# Side-chain changes in an antibody Fv against a PIN family toxin

The target is a putative bacterial toxin-antitoxin system toxin component of the PIN family.

Target sequence: MRVVFDTGTVVSALLFTHGQLAWLRTHWASGDCTPLLSAATAAELTRVLAYPKFKLSADEQHELLGDYLPFAEIVARPRRCPVICRDPADQPFLDLAHSSGATVLVSGDADLSSLAGQTAFDIESPAAYRQRVLGR

Starting Fv, numbered sequentially along each chain: VH: EVQLVQSGAEVKKPGASVKVSCKASGYTFTDYSMHWVRQAPGQGLEWIGYIQPSDGFTTYRRKFQGRVTMTADTSTSTVYMELSSLRSEDTAVYYCARVVQVNVRVYTDYWGQGTLVTVSS VL: DVQVTQSPSSLSASVGDRVTITCRSSQSRKGILASKYLSWYLHKPGKAPQLLIYEASKRASGVPDRFSGSGSGTDFTLTISSLQPEDFATYYCQQHGYGSATFGQGTKVEIK

Co-folded model of the target and the binder:
């Protein structure tokens, strides 16, 4: 299954060992899904992990990235998705999902979730994705 | 002041079930996971699993999968652990424990007083 | 599943002694994040366990300076620099992981 995860979903899975999204680490590592990245979405992930509020050293940030990036497939230069998000910062996730032939875009962002049913790929909240994959 | 207050001691026969409660106070109940830990006589601490009270998400140690059920009632700030098909080796003191997680940093900071469950013929 | 091994399983010591307890995971997390997941507890009969050390080396509030933690990667140490009468107890390390929070088997510290 080919999946685009928004940055908040990935960060939550990486930071919180007992959080609701920690199961995603096994999901990525097992090969049950292939997470997708572009240069733009990888840069955003790297930038968000560096936020001072997380109090992570550069070496800690690199270690966390090492728990995700090896499982991801990189998509070079995604083409623009015909469906446009109100928030330009979110458009790279749509473009990535469109260009990669992703099955689903997983996001808790209201601007992305409001586009469900308008794209060739599904858009699901992290909770809905968990329920569909795990049954809980 | 954070407090975790557990239900009283239980005596059960093999094959029965037990449901232990843990009432939380002094903090925002849905902000922290609640873990269950037991100690059998002469043994060390054994982790059972946890529940996220915010959405009821649970994770159980494989050994207990299929026999343990954890639930949370946010209206009373109470978590429950039910263990079924009891055996004599399930005789133990059962603790609830609050786990703090601030990004990658994780530790157990408050414990309930413990509940003795005795399983005997 | 992750196994966490403490050494020794028990020891006898006198008041004033320096005591060292070690903790090792069977599935060691490589790198520097391992310390974020490692904590130490004191447990006395009839009482709830008490947090001593979190993040491998940070003392919890109210824990005396004689308790210190160290280590990284695969091996961690709890040291009591000068044992006091109230320190005779069982000590546990705990390693958190994704889907787990495994305790070591414990180290009982007894009066000699």

Every structure and binding outcome described here is a computational prediction, not a measurement.

## VH Arg105 to Lys

VH Arg105, in CDR-H3, hydrogen-bonds to the backbone of target Phe54 and Lys55. Would changing it to Lys likely compromise the binder's hold on the target?

Result: Unlikely; the predicted hold stays about the same, and the starting design remains the running best. Lys keeps the positive charge but finds no stable partner, so the lost hydrogen bonds probably contribute little.

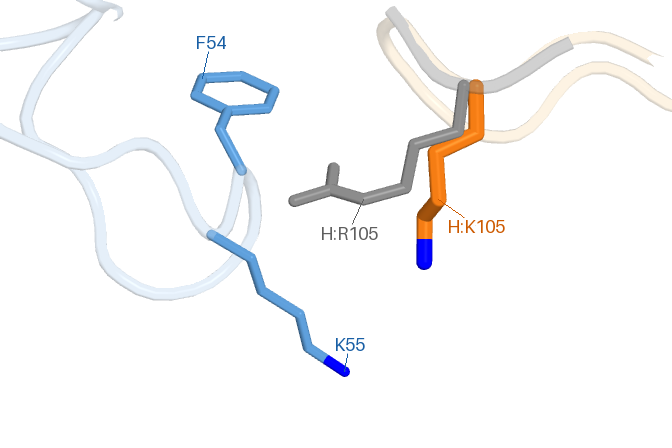
VH Arg105 to Lys beside target Phe54 and Lys55, with the old side chain gray, the new one orange and target residues blue. Only one of the repeated predictions is pictured each time, with dashes for its possible hydrogen bonds; a bond that most other predictions lack is treated as absent in the text.

## VH Asp55 to Thr and VL Tyr37 to Met

VH Asp55, in CDR-H2, touches target Gln20 and forms a salt bridge with target Arg130. VL Tyr37, in CDR-L1, rests against target Thr17. Is a mutant with Thr and Met, respectively, a weaker or stronger partner?

Result: Apparently neither, as modelled, and neither change is kept. Thr gives up the salt bridge but hydrogen-bonds to target Gln20, while Met still meets target Thr17. Gains and losses may cancel.

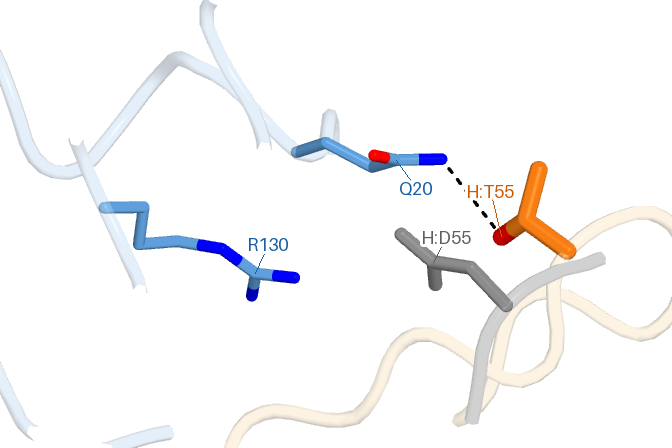
VH Asp55 to Thr, with target Gln20 and Arg130.

## VL Tyr98 to Asp

VL Tyr98, in CDR-L3, lies against target Thr17 and Arg25, hydrogen-bonding to that arginine and to the backbone of target Leu14. Does Asp improve binding?

Result: No, it is predicted to be roughly neutral, so Tyr stays. Asp trades these contacts for a salt bridge with target Arg25, which plausibly compensates for the missing ring.

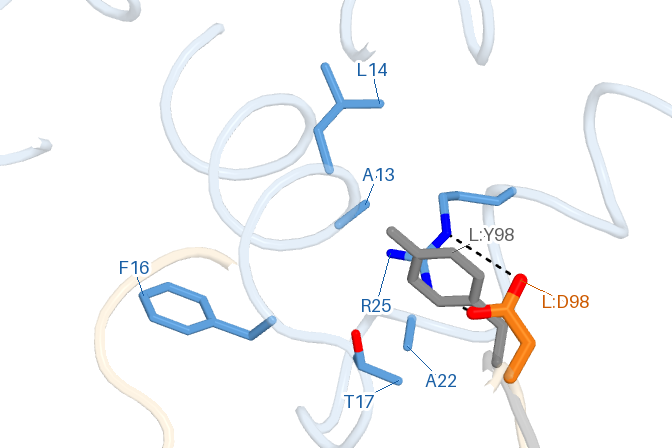
VL Tyr98 to Asp, with target Leu14, Thr17 and Arg25.

## VH Phe57 to Trp

VH Phe57, in CDR-H2, leans on target Arg130 and Arg136. Would Trp likely compromise the hold?

Result: Unlikely; the hold is predicted to tighten, and this mutant becomes the running best. Trp retains both arginines and also reaches target Leu134. Its broader ring probably offers more surface to the long arginine side chains, which pair well with aromatic faces.

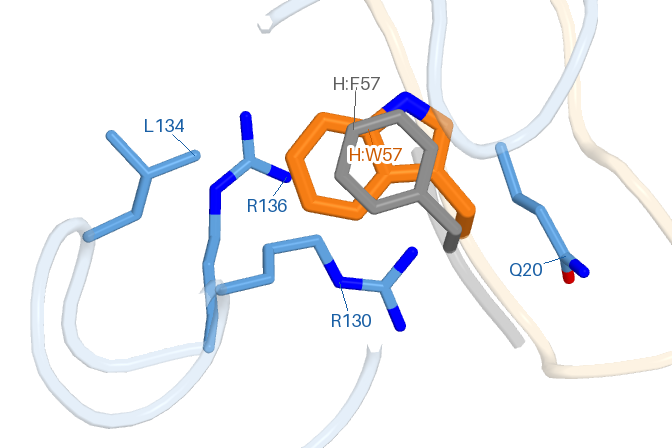
VH Phe57 to Trp, with target Gln20, Arg130, Leu134 and Arg136.

## VL Ile32 to Phe

VL Ile32, in CDR-L1, sits against target Asp59 and Glu60, and its backbone hydrogen-bonds to target Glu63. Is the Phe mutant a weaker or stronger partner?

Result: Far weaker, the prediction suggests, so Ile stays. Phe touches the same residues but loses the bond to target Glu63. The backbone hydrogen bond between VH Val104 and target Leu15 also disappears. The bulky ring may shift how the Fv sits against this helix.

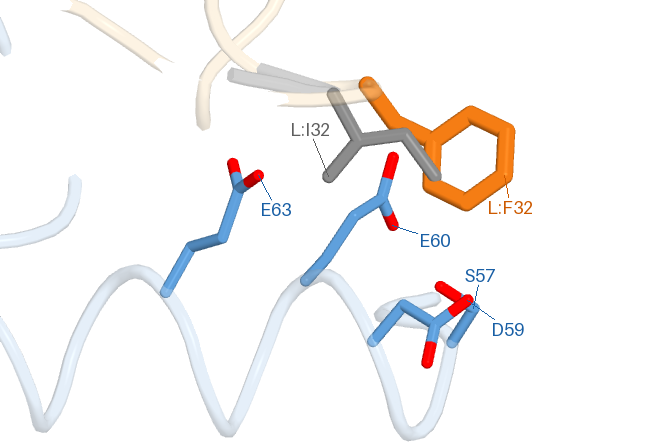
VL Ile32 to Phe, with target Asp59, Glu60 and Glu63.

## VH Asn103 to Asp

In the running best, VH Asn103 of CDR-H3 contacts target Phe54. Does Asp improve binding?

Result: No, it makes predicted binding worse and is dropped. Asp touches target Leu15 as well as Phe54, so lost contacts cannot explain this. One possibility is the cost of stripping water from a charged group beside nonpolar side chains.

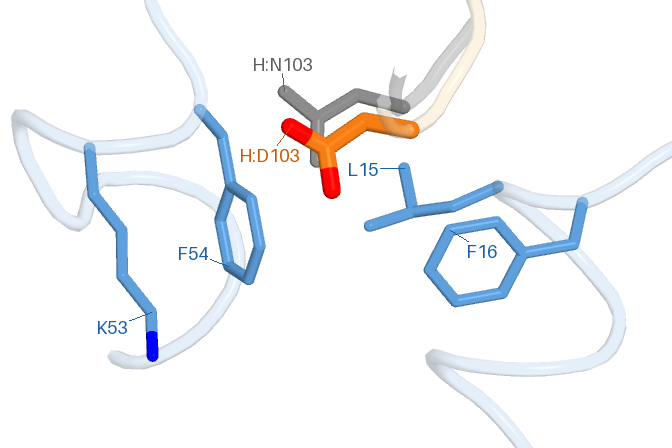
VH Asn103 to Asp, with target Leu15, Phe16, Lys53 and Phe54.

## VH Asn103 to Ser

The same VH Asn103, next to target Phe54, now becomes Ser. Would this likely compromise the hold?

Result: Unlikely; the computed hold tightens, and Ser joins VH Trp57 in the running best. It still touches target Phe54 and adds a hydrogen bond to that residue's backbone. A small, neutral hydroxyl side chain seems to suit this spot, even though VH Asp55 loses its salt bridge and VH Gln101 its bonds to target Thr17.

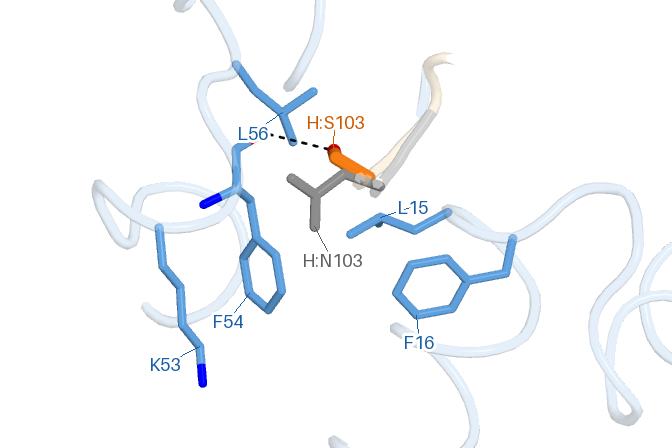
VH Asn103 to Ser, with target Leu15, Phe54 and Leu56.

## VL Lys36 to Arg and VL Gly97 to Tyr

VL Lys36, in CDR-L1, forms a salt bridge with target Glu60. VL Gly97, in CDR-L3, only grazes target Thr17 and His18. Is a mutant with Arg and Tyr, respectively, a weaker or stronger partner?

Result: Apparently neither, by prediction, and the running best stands. Arg preserves the salt bridge, and Tyr engages the target hardly more than Gly does, which may explain why little changes.

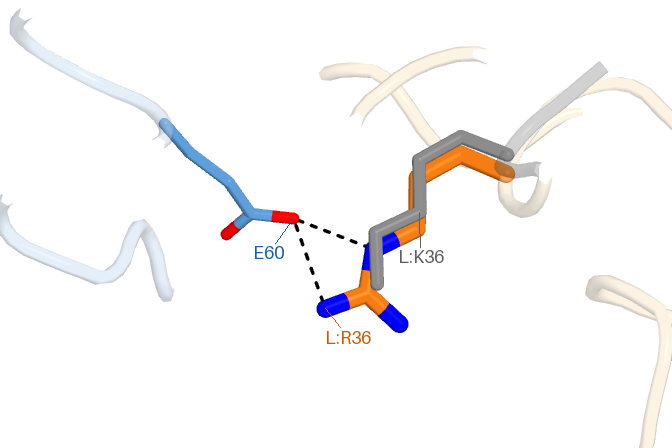
VL Lys36 to Arg, with target Glu60.

## VL Lys36 to Arg and VL Tyr37 to Arg

VL Lys36 pairs with target Glu60, while its neighbour VL Tyr37 now only brushes target Thr17. Does Arg at both positions improve binding?

Result: Yes, predicted binding improves, and both changes enter the running best. VL Arg36 keeps the salt bridge, and VL Arg37 settles against target Thr17. VH Gln101 regains its bonds to that threonine, and VH Thr58 adds one to target Arg136.

Extra positive charge may suit a loop facing an acidic helix. The previous mutant hints that VL Arg37 matters more, but neither change is tested alone.

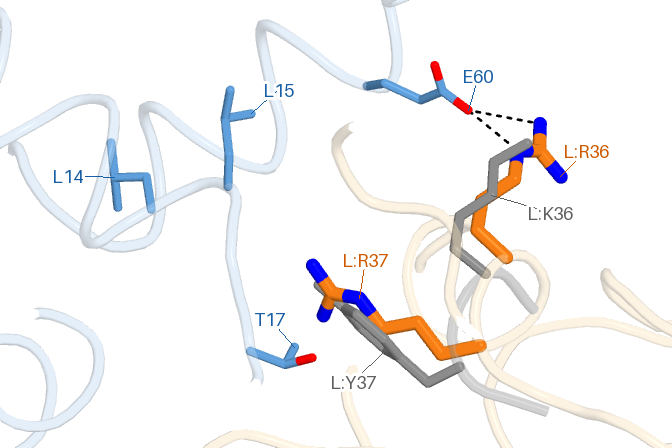
VL Tyr37 to Arg and VL Lys36 to Arg, with target Leu14, Leu15, Thr17 and Glu60.

## VH Trp57 to Phe

VH Trp57 now spans target Gln20, Arg130 and Arg136. Would returning to Phe likely compromise the hold?

Result: Yes, the modelled hold loosens, so Trp stays. Phe reaches only target Arg130, and neighbouring VH Thr58 loses a hydrogen bond to target Arg136. The larger ring is thus favored in two different backgrounds, probably for its reach.

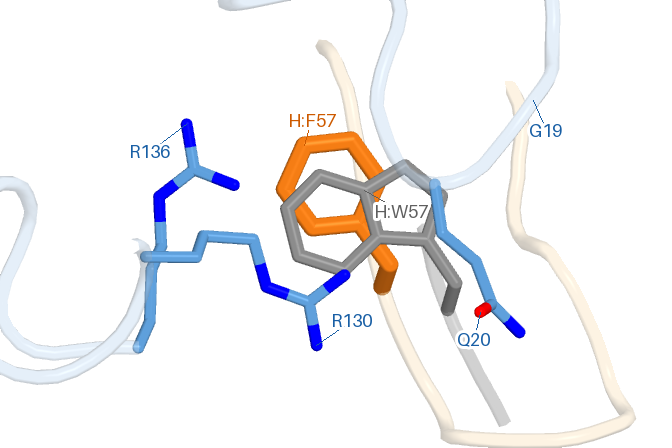
VH Trp57 to Phe, with target Gln20, Arg130 and Arg136.

## VH Asp55 to Gln and VL Gly97 to Gln

VH Asp55 now nestles against target Gln20 and hydrogen-bonds to it, while VL Gly97 skims target Thr17 and His18. Is the double Gln mutant a weaker or stronger partner?

Result: Weaker, it appears from the prediction, and both changes are dropped. VH Gln55 keeps the hydrogen bond without the close packing, and VL Gln97 remains peripheral. VH Thr58 loses its bonds to target Arg136, suggesting a disturbed CDR-H2, although either change could be responsible.

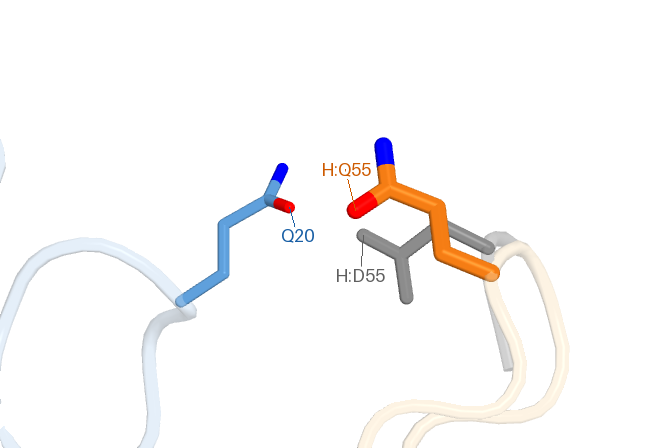
VH Asp55 to Gln, with target Gln20.

## VL Gly97 to Ser

VL Gly97 makes only glancing contact with target Thr17 and His18. Does Ser improve binding?

Result: No, the computed effect is roughly neutral, and Gly stays. Ser is just as marginal, and no other contacts change. This position seems poorly placed to engage the target.

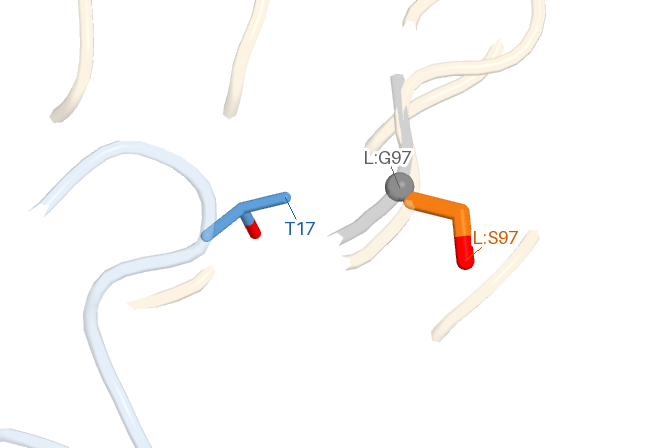
VL Gly97 to Ser, with target Thr17.

## VL Leu33 to Trp

VL Leu33, in CDR-L1, fits among target Glu60, Glu63 and Leu64, with its backbone hydrogen-bonded to target Glu63. Would Trp likely compromise the hold?

Result: Yes, severely, according to the prediction, so Leu stays. Trp touches only target Glu63 and loses the backbone bond. As at VL position 32, an aromatic ring is probably too bulky to let the loop lie close to the helix.

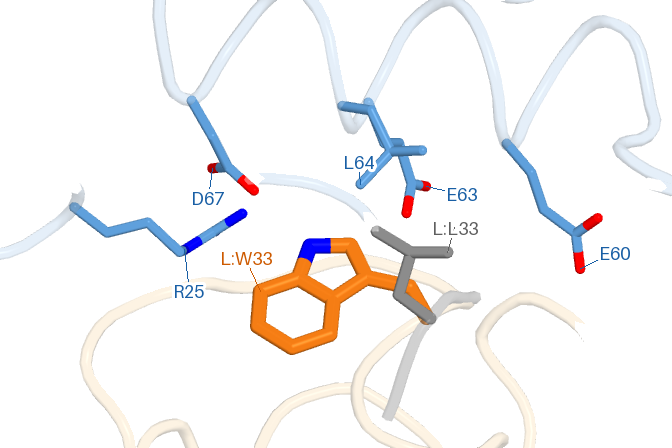
VL Leu33 to Trp, with target Arg25, Glu60, Glu63, Leu64 and Asp67.

## VH Asp55 to His

VH Asp55 engages target Gln20 through packing and a hydrogen bond. Is the His mutant a weaker or stronger partner?

Result: Weaker, as modelled, and Asp stays. His keeps both interactions, so its own contacts do not explain the drop, but VH Thr58 again loses a bond to target Arg136. Larger side chains here may unsettle the loop, which would also fit the paired mutants containing Thr and Gln.

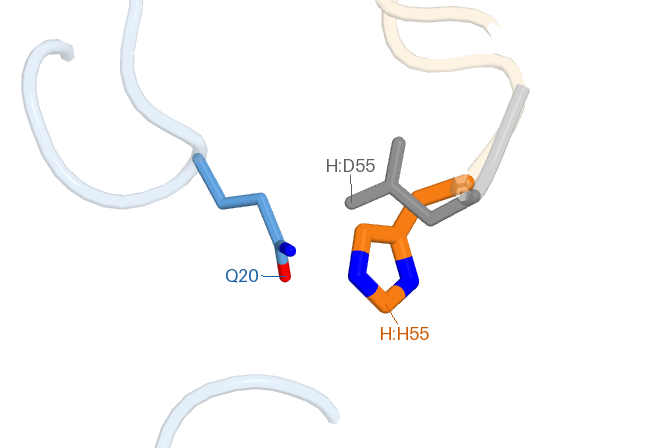
VH Asp55 to His, with target Gln20.

## VH Trp57 to Ser

VH Trp57 lies across target Gln20, Arg130 and Arg136. Does Ser improve binding?

Result: No, it makes predicted binding worse, and Trp is retained. Ser scarcely reaches target Gln20 and misses both arginines, while VH Thr58 loses its bonds to target Arg136. The ring probably both supplies contact surface and helps position that arginine.

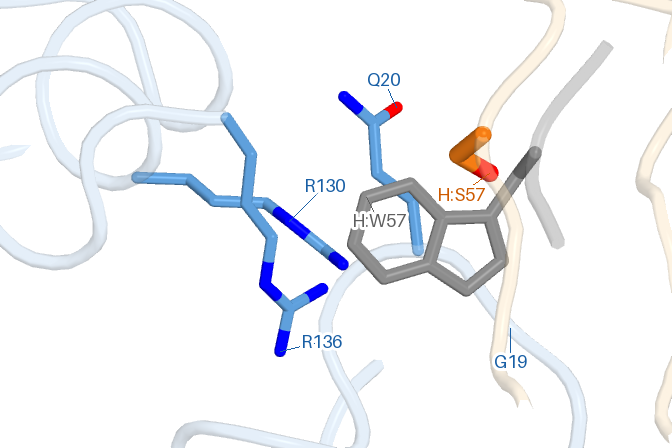
VH Trp57 to Ser, with target Gln20, Arg130 and Arg136.

## What the predictions favor

The overall best design carries VH Phe57 to Trp, VH Asn103 to Ser, VL Lys36 to Arg and VL Tyr37 to Arg. It is predicted to bind far better than the start, with a confidently modelled interface.

Its sequence: VH: EVQLVQSGAEVKKPGASVKVSCKASGYTFTDYSMHWVRQAPGQGLEWIGYIQPSDGWTTYRRKFQGRVTMTADTSTSTVYMELSSLRSEDTAVYYCARVVQVSVRVYTDYWGQGTLVTVSS VL: DVQVTQSPSSLSASVGDRVTITCRSSQSRKGILASRRLSWYLHKPGKAPQLLIYEASKRASGVPDRFSGSGSGTDFTLTISSLQPEDFATYYCQQHGYGSATFGQGTKVEIK

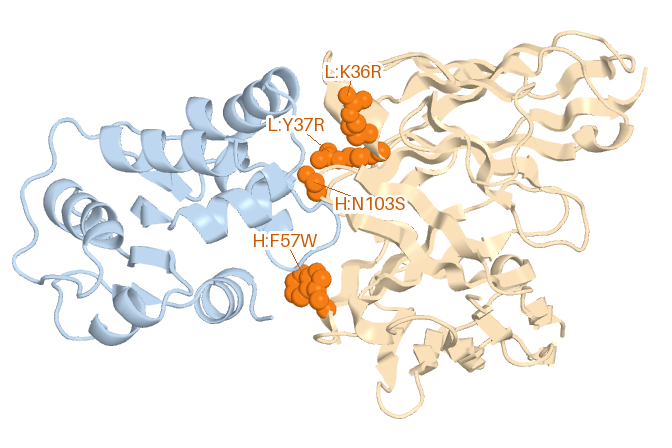
The whole final complex, with the target pale blue, the binder pale orange and side chains that differ from the start as orange spheres.

The predictions favor a broad aromatic side chain at VH position 57, against target Gln20, Arg130 and Arg136, and small, neutral Ser at VH position 103, bonding to the backbone of target Phe54. Along the target's acidic helix they favor aliphatic VL Ile32 and Leu33, whose backbones bond to target Glu63. Nearby, they prefer VL Arg36 and Arg37 together, meeting target Glu60 and Thr17.

Unvaried positions also carry the modelled interface. VH Val104 supplies a nonpolar contact with target Leu15, Leu56 and Leu64, while VH His35, Tyr50, Gln52 and Gln101 and VL His96 surround target His18 with rings and hydrogen bonds.

There is some freedom at VH position 105 and VL positions 97 and 98. The predictions disfavor shrinking VH Trp57, placing Asp at VH position 103, enlarging VH Asp55 to His and, most strongly, putting bulky aromatic rings at VL positions 32 or 33.